# Mutating a nanobody against an AAA domain protein

The target is an AAA domain-containing protein from Pseudomonadota. Its binding site combines helices and loops, with hydrophobic side chains, accessible backbone and a few charged residues.

Target sequence: MVCATDRYDVCVIDTNPNPDIRYAAAMIAADHVLSPIQLNQEAIDGIGALFNHARYGLGKIKATFNPNLNFMGILPNLVEPTPFQRNNFAQIVRHFPQHLLEIQSMPKLFALIQKRSVIAEAQASGQFVADMRKTAARDTWREIKPVLDLIARKLSKEA

Starting nanobody: QVQLVESGGGPVEAGGSLRLSCAASGRTSDIYVMAWFRQAPGKEREFLSVLNDLAGVKSIADSVKGRFTMSRDPAKITVYLQMNGLKPEDTAVYYCAALRWSRYNNGDVSLSDFDWGQGTQVTVSS

Predicted complex (target, then binder):
Amino acid sequence: MVCATDRYDVCVIDTNPNPDIRYAAAMIAADHVLSPIQLNQEAIDGIGALFNHARYGLGKIKATFNPNLNFMGILPNLVEPTPFQRNNFAQIVRHFPQHLLEIQSMPKLFALIQKRSVIAEAQASGQFVADMRKTAARDTWREIKPVLDLIARKLSKEA
Amino acid sequence: QVQLVESGGGPVEAGGSLRLSCAASGRTSDIYVMAWFRQAPGKEREFLSVLNDLAGVKSIADSVKGRFTMSRDPAKITVYLQMNGLKPEDTAVYYCAALRWSRYNNGDVSLSDFDWGQGTQVTVSS
């Protein structure tokens, strides 16, 4: 995707999960990285590699190509309140608390996106959840808006 | 629904100690965090402590830091508030609260989003 930089304040680059030249180019060009993850063991095992992978890790990219790259955080996505996901979330909080997005300090709470069918419906119909005219969409927007506001604030601090 | 029952309150002399308990029942698998609050007469409800049960991450209010300690029973959905060095200004109704995952909406958490216990009275005499 090519962004017209003189017409926009922010460019969003959505990478695929496979490390290749396009993945590396995106990391070299970006000012900020946000890492959505699902709360499964494969994604959690991959957090270490996100930072420390010898070729495509954030540590390598920052050291060699983009010293100003800012890791914004890890954002748990498609969250469901199951014992499996709760245990996996606890592992992230225990080992990588500095990488989670703190949404509130007292009590300390972290940003997350719960699994909601209306989000999938919005994707399928090409709509924003905020524009949909149904109760489930309004409730879901109230859940995700604070996360988007936090991200926007972090982007503004760098601008 | 989650039901919360506090116990262990009562009268205590200044400098004394109490241990409050809160037992959770019902759909406890939905609990994201458990917390202690208190409310003195004529004052707003004050946050004291929170425990994310899954991670063991604790936060405690500065006003009681060093005197109050929150813990849990790993075998049960029960949390405790150990209160040492009690002062007359600690006199309040102490509430156990739980925030369910289904009610969590990313930092717009209000007091109405919690499930609340009935409260237990702590009275510290001088």

Numbering runs sequentially along each chain, without an antibody scheme. All structures and outcomes here are computed, not measured, and real binding may differ.

Each round mutates the reference, meaning the best design so far. Mutations carry forward only when they produce a new reference.

## 1. Y104D+N105S

Is Y104D+N105S expected to increase affinity? No, a decrease is expected. In the binder's CDR3, Y104 rests against target L109 and L112 and hydrogen-bonds with F110 and Q114, while binder N105 touches target E143. The variant cannot be placed reliably, so its contacts are unknown.

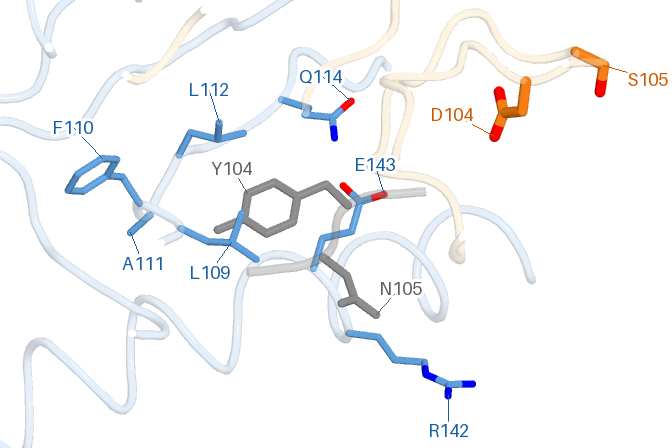
Y104D+N105S overlaid on the reference pose near target L109, L112 and E143, with old side chains gray, new ones orange and target residues blue. In every panel, a dashed line is a polar contact in that particular model; a bond that most other predictions lack is treated as absent in the text.

## 2. Y104D+G107Y

Does predicted binding rise after Y104D+G107Y? No, it falls. Binder G107, also in CDR3, only grazes target I103 and Q104. A tyrosine may be too bulky there, but the new arrangement is uncertain, and Y104D could be responsible.

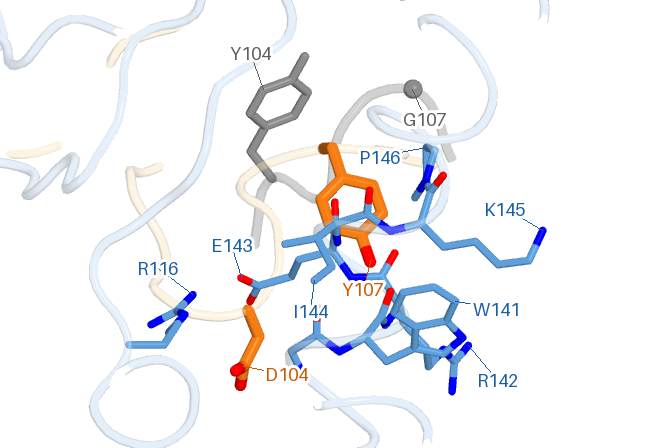
Y104D+G107Y overlaid on the reference pose near target R142, E143 and P146.

## 3. I31D+Y32K

Does I31D+Y32K make the modelled complex less stable? Yes, predicted stability drops. In CDR1, binder I31 brushes target R86, and binder Y32 lies against target F89 and L109. No dependable pose emerges, though lysine plausibly suits those hydrophobic neighbours less than a ring does.

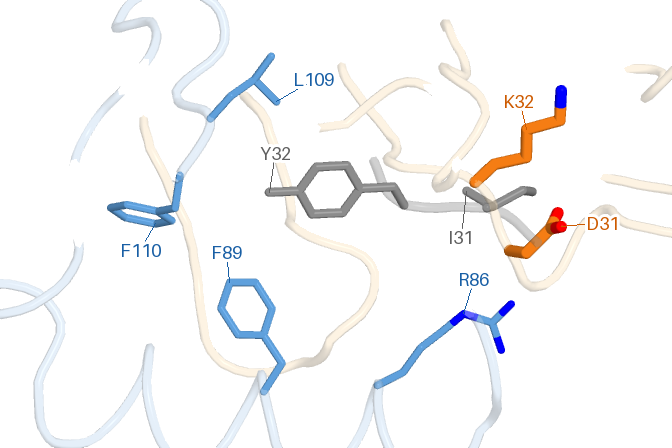
I31D+Y32K with target R86, F89 and L109.

## 4. S29N+A55L

Is S29N+A55L expected to improve affinity? No, it is expected to lower it. Binder S29 in CDR1 skims target P81 and R86, while A55 in CDR2 sits against target V93. Leucine may crowd that spot, although the variant's placement is unresolved.

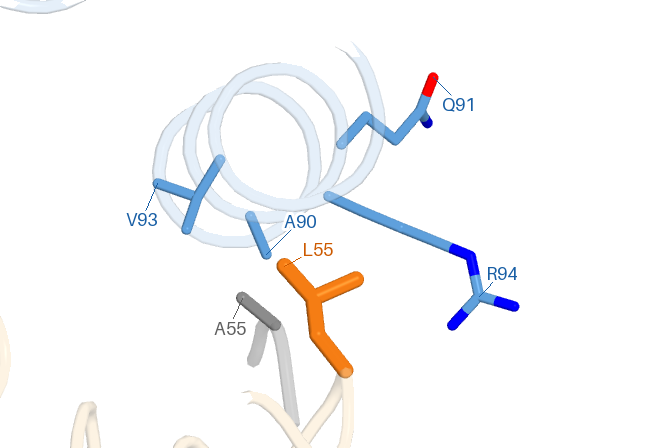
A55L with target A90, V93 and R94.

## 5. W101E+S102E

Does computed binding rise with W101E+S102E? No, it declines. Binder W101 in CDR3 nestles among target V79, P81, R86, F89 and L112, and its backbone hydrogen-bonds to Q114. Binder S102 lightly touches target Q114 and R116. The variant finds no convincing fit, perhaps because glutamate cannot replace the broad nonpolar face of tryptophan.

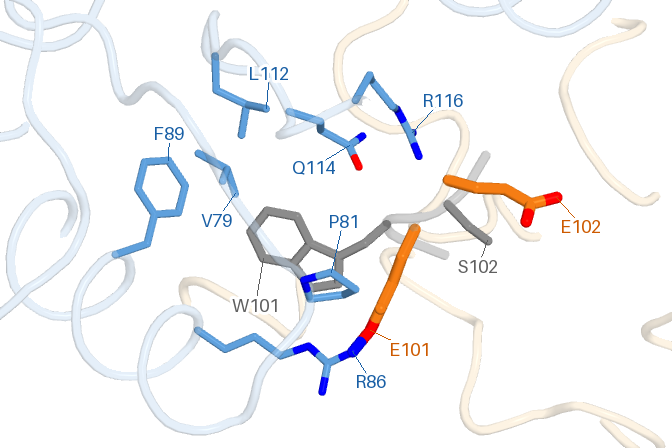
W101E+S102E with target V79, P81, F89, L112 and Q114.

## 6. T28R+Y104R

Does T28R+Y104R destabilize the association? No, predicted stability is about the same, so the reference stays. Binder R104 keeps tyrosine's hydrogen bond to the target F110 backbone and its contact with L112, but gives up L109 and Q114. In CDR1, T28 grazes target R86, whereas R28 has no lasting partner.

Elsewhere, binder N52 gains a hydrogen bond to the target K108 backbone, while binder Y32, A55 and N105 let go of target F89, V93 and E143, respectively. Arginine's long stem and polar tip may partly stand in for tyrosine.

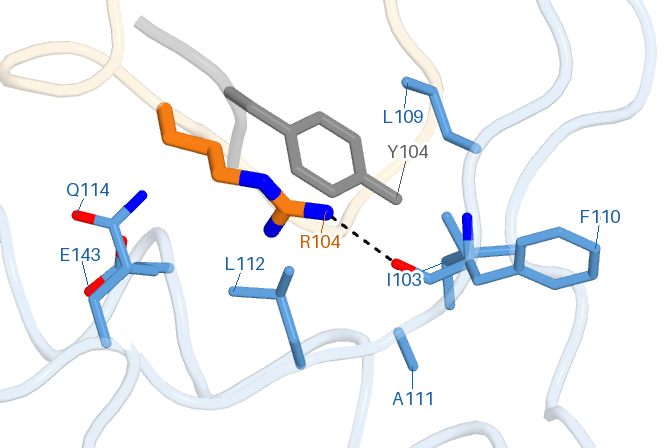
Y104R with target L109, F110, L112 and Q114.

## 7. N52T+N106F

Is higher affinity expected from N52T+N106F? No, lower affinity is expected. Binder N52 in CDR2 just reaches target F89. N106 in CDR3 hydrogen-bonds to the backbone of target L112 and E143 and touches P146 and V147. The new pose is uncertain, but a phenylalanine side chain cannot make those bonds, which may explain the loss.

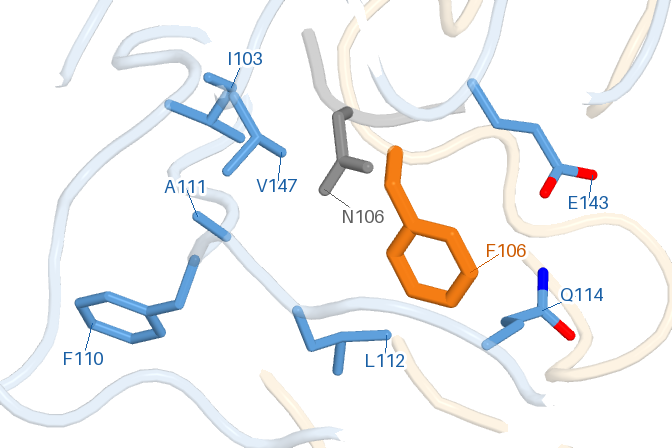
N106F with target L112, E143 and V147.

## 8. T28Y+N106M

Does modelled binding strengthen after T28Y+N106M? No, it weakens. Binder T28 has only a marginal contact with target R86, so the likelier cause is losing the N106 amide that links two stretches of target backbone. There is no reliable structure to confirm this.

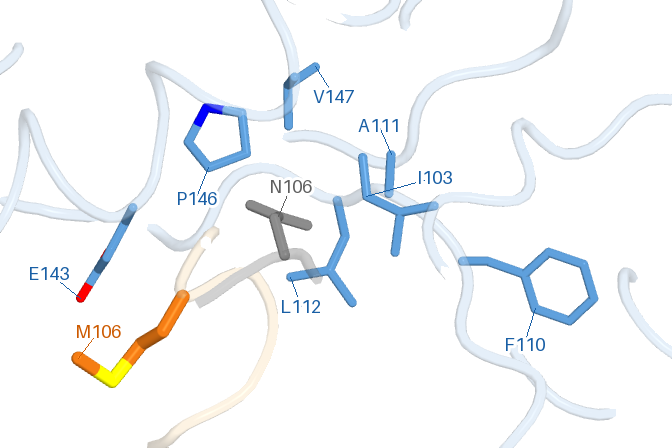
N106M overlaid on the reference pose near target L112, E143, P146 and V147.

## 9. N105D+G107L

Does N105D+G107L make the association less stable? Yes, it is predicted to. Binder position 105 gains a negative charge beside target E143, and position 107 gains bulk near target I103 and Q104. Without a settled pose, this round alone cannot show which matters.

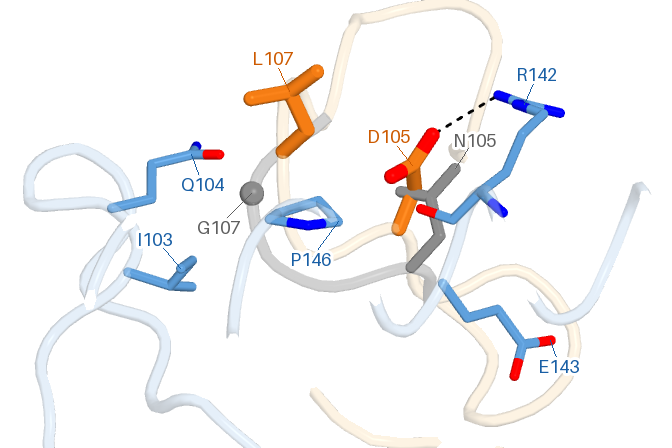
N105D+G107L with target I103, Q104, E143 and P146.

## 10. A55M+Y104S

Is A55M+Y104S expected to raise affinity? No, a drop is expected. The binder gains a longer side chain facing target V93 and loses the ring that covers target L109 and L112. Either could hurt, and the resulting contacts are unclear.

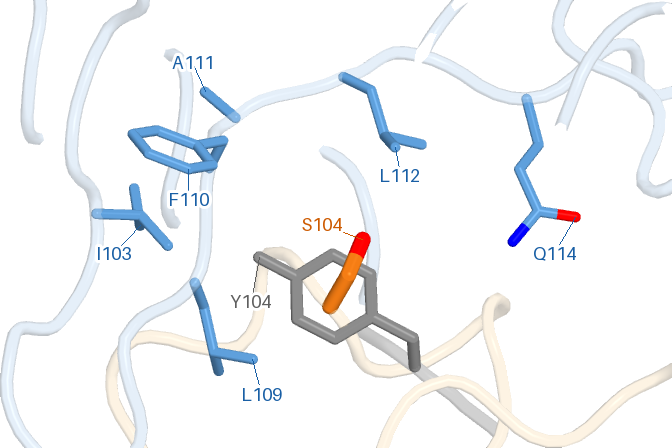
Y104S with target L109, F110 and L112.

## 11. I31E+S59Y

Does predicted binding go up after I31E+S59Y? No, it goes down. Binder I31 hardly meets target R86, and S59 in CDR2 only skims target S105, M106 and K108. These faint contacts do not explain the result, and the variant has no trustworthy pose.

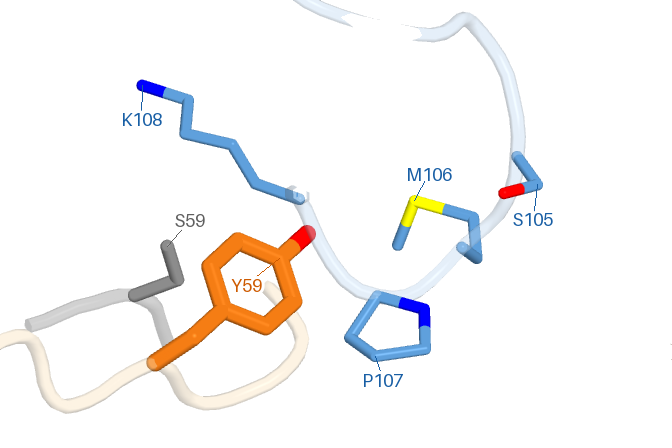
S59Y with target S105, M106 and K108.

## 12. A55V+S59I

Does A55V+S59I destabilize the modelled complex? Yes, it becomes less stable in the prediction. Branched side chains replace small binder residues facing target V93 and M106, and the placement becomes uncertain. Leucine, methionine and valine at binder position 55 all accompany losses, which suggests limited room, though none is tested alone.

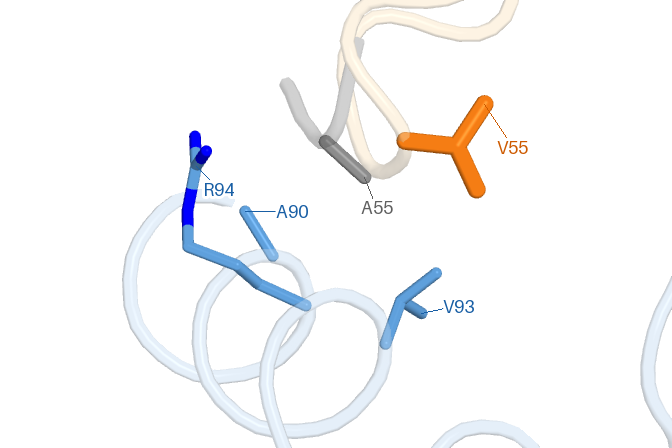
A55V with target A90, V93 and R94.

## 13. N105Y+N106D

Is N105Y+N106D expected to increase affinity? No, the prediction is a decrease, with no clear pose. Binder position 105 gains a ring beside target E143. Aspartate at 106 keeps asparagine's shape but cannot donate side-chain hydrogen bonds to the target backbone, a lack shared by phenylalanine and methionine that could explain all three losses.

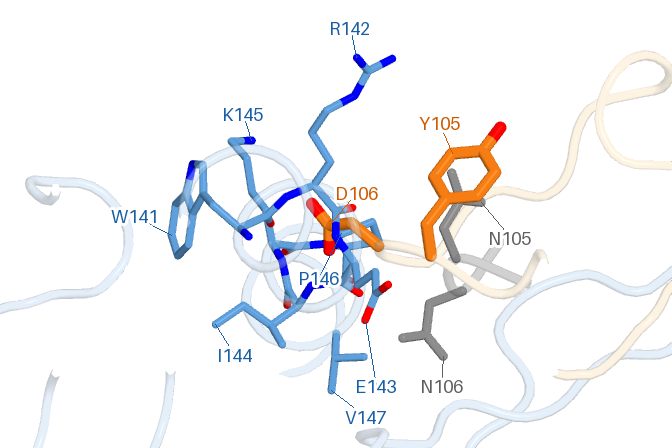
N105Y+N106D overlaid on the reference pose near target E143, P146 and V147.

## 14. N105D+G107T

Does computed binding rise after N105D+G107T? Yes, it rises sharply, and this variant becomes the reference. Binder D105 touches target E143 as asparagine did. Binder T107 now rests on target P146, whereas glycine only grazed I103 and Q104.

Round 9 differs only in having leucine at 107, so threonine accounts for the gap between the two variants, probably because it is compact enough to fit. The separate contribution of N105D is unknown.

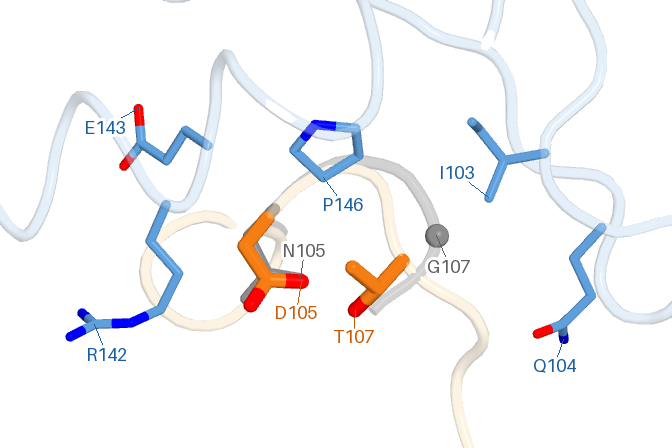
N105D+G107T with target I103, Q104, E143 and P146.

## 15. L54F+Y104N

Does L54F+Y104N make the association less stable? No, it is predicted to become more stable, and both mutations join the reference. In CDR2, binder L54 contacts target R86 and F89. F54 keeps both and also reaches target L39, V79, P81 and Q85.

Binder N104 retains only the bond from its backbone to target Q114. Meanwhile, binder A55 picks up target F89, and binder L99 loses target L109. The ring's wider coverage of a largely hydrophobic patch plausibly drives the gain, though the two mutations are not separated.

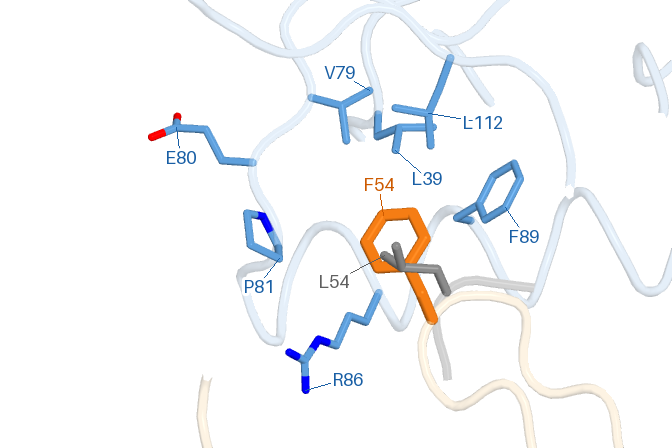
L54F with target L39, V79, P81, R86 and F89.

## 16. L99Q+D105L

Is L99Q+D105L expected to improve affinity? No, a large decrease is expected, and the reference stays. Binder L99 in CDR3 only brushes target P107, while binder D105 lies against target E143. The variant cannot be positioned with confidence, and these modest contacts do not explain so large a loss.

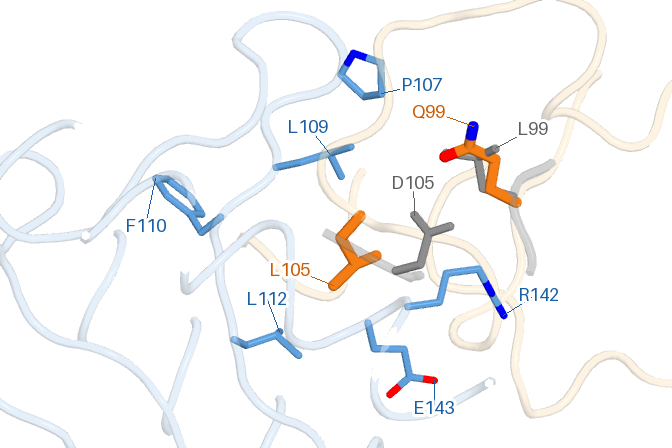
L99Q+D105L overlaid on the reference pose near target P107, L109 and E143.

## 17. K58W+T107S

Does predicted binding rise after K58W+T107S? Yes, it rises, and both mutations are kept. Neither lysine nor tryptophan at binder position 58, in CDR2, holds a consistent target contact. Binder S107 only lightly touches target I103 and P146, where threonine sat firmly on P146. The contacts leave this gain unexplained.

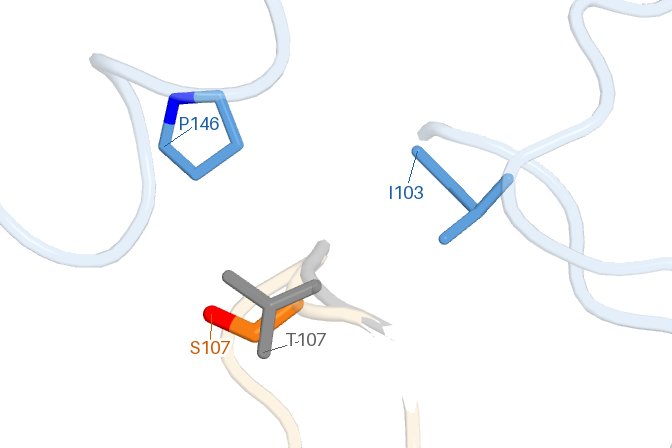
T107S with target I103 and P146.

## What the predictions favor

The best design carries L54F+K58W+Y104N+N105D+G107S. It is predicted to bind far better than the starting nanobody, with a confidently modelled interface.

Final sequence: QVQLVESGGGPVEAGGSLRLSCAASGRTSDIYVMAWFRQAPGKEREFLSVLNDFAGVWSIADSVKGRFTMSRDPAKITVYLQMNGLKPEDTAVYYCAALRWSRNDNSDVSLSDFDWGQGTQVTVSS

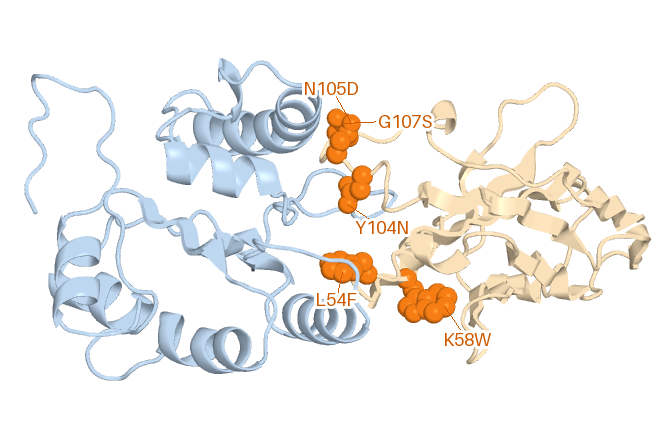
The final complex, with the target pale blue, the binder pale orange and side chains that differ from the start as orange spheres.

The predictions favor aromatic binder residues, F54 and W101, over the target patch around V79 and P81. They also favor hydrogen bonds to the target backbone, from binder N106 to L112 and E143 and from binder N52 to K108. Binder D53 adds a salt bridge to target R86, while binder Y32, F47 and V50 cover target L109, M106 and P107, respectively.

Binder position 104 need not be aromatic, since asparagine keeps the backbone bond to target Q114. Aspartate is accepted at binder position 105, despite lying beside target E143. Small side chains appear to suit the binder elsewhere: alanine at 55, and serine or threonine at 107.

Because the mutations come in pairs, the warnings are tentative. The predictions lean against bulk at binder positions 55 and 107, charged replacements for Y32 or W101, and giving up the amide of N106.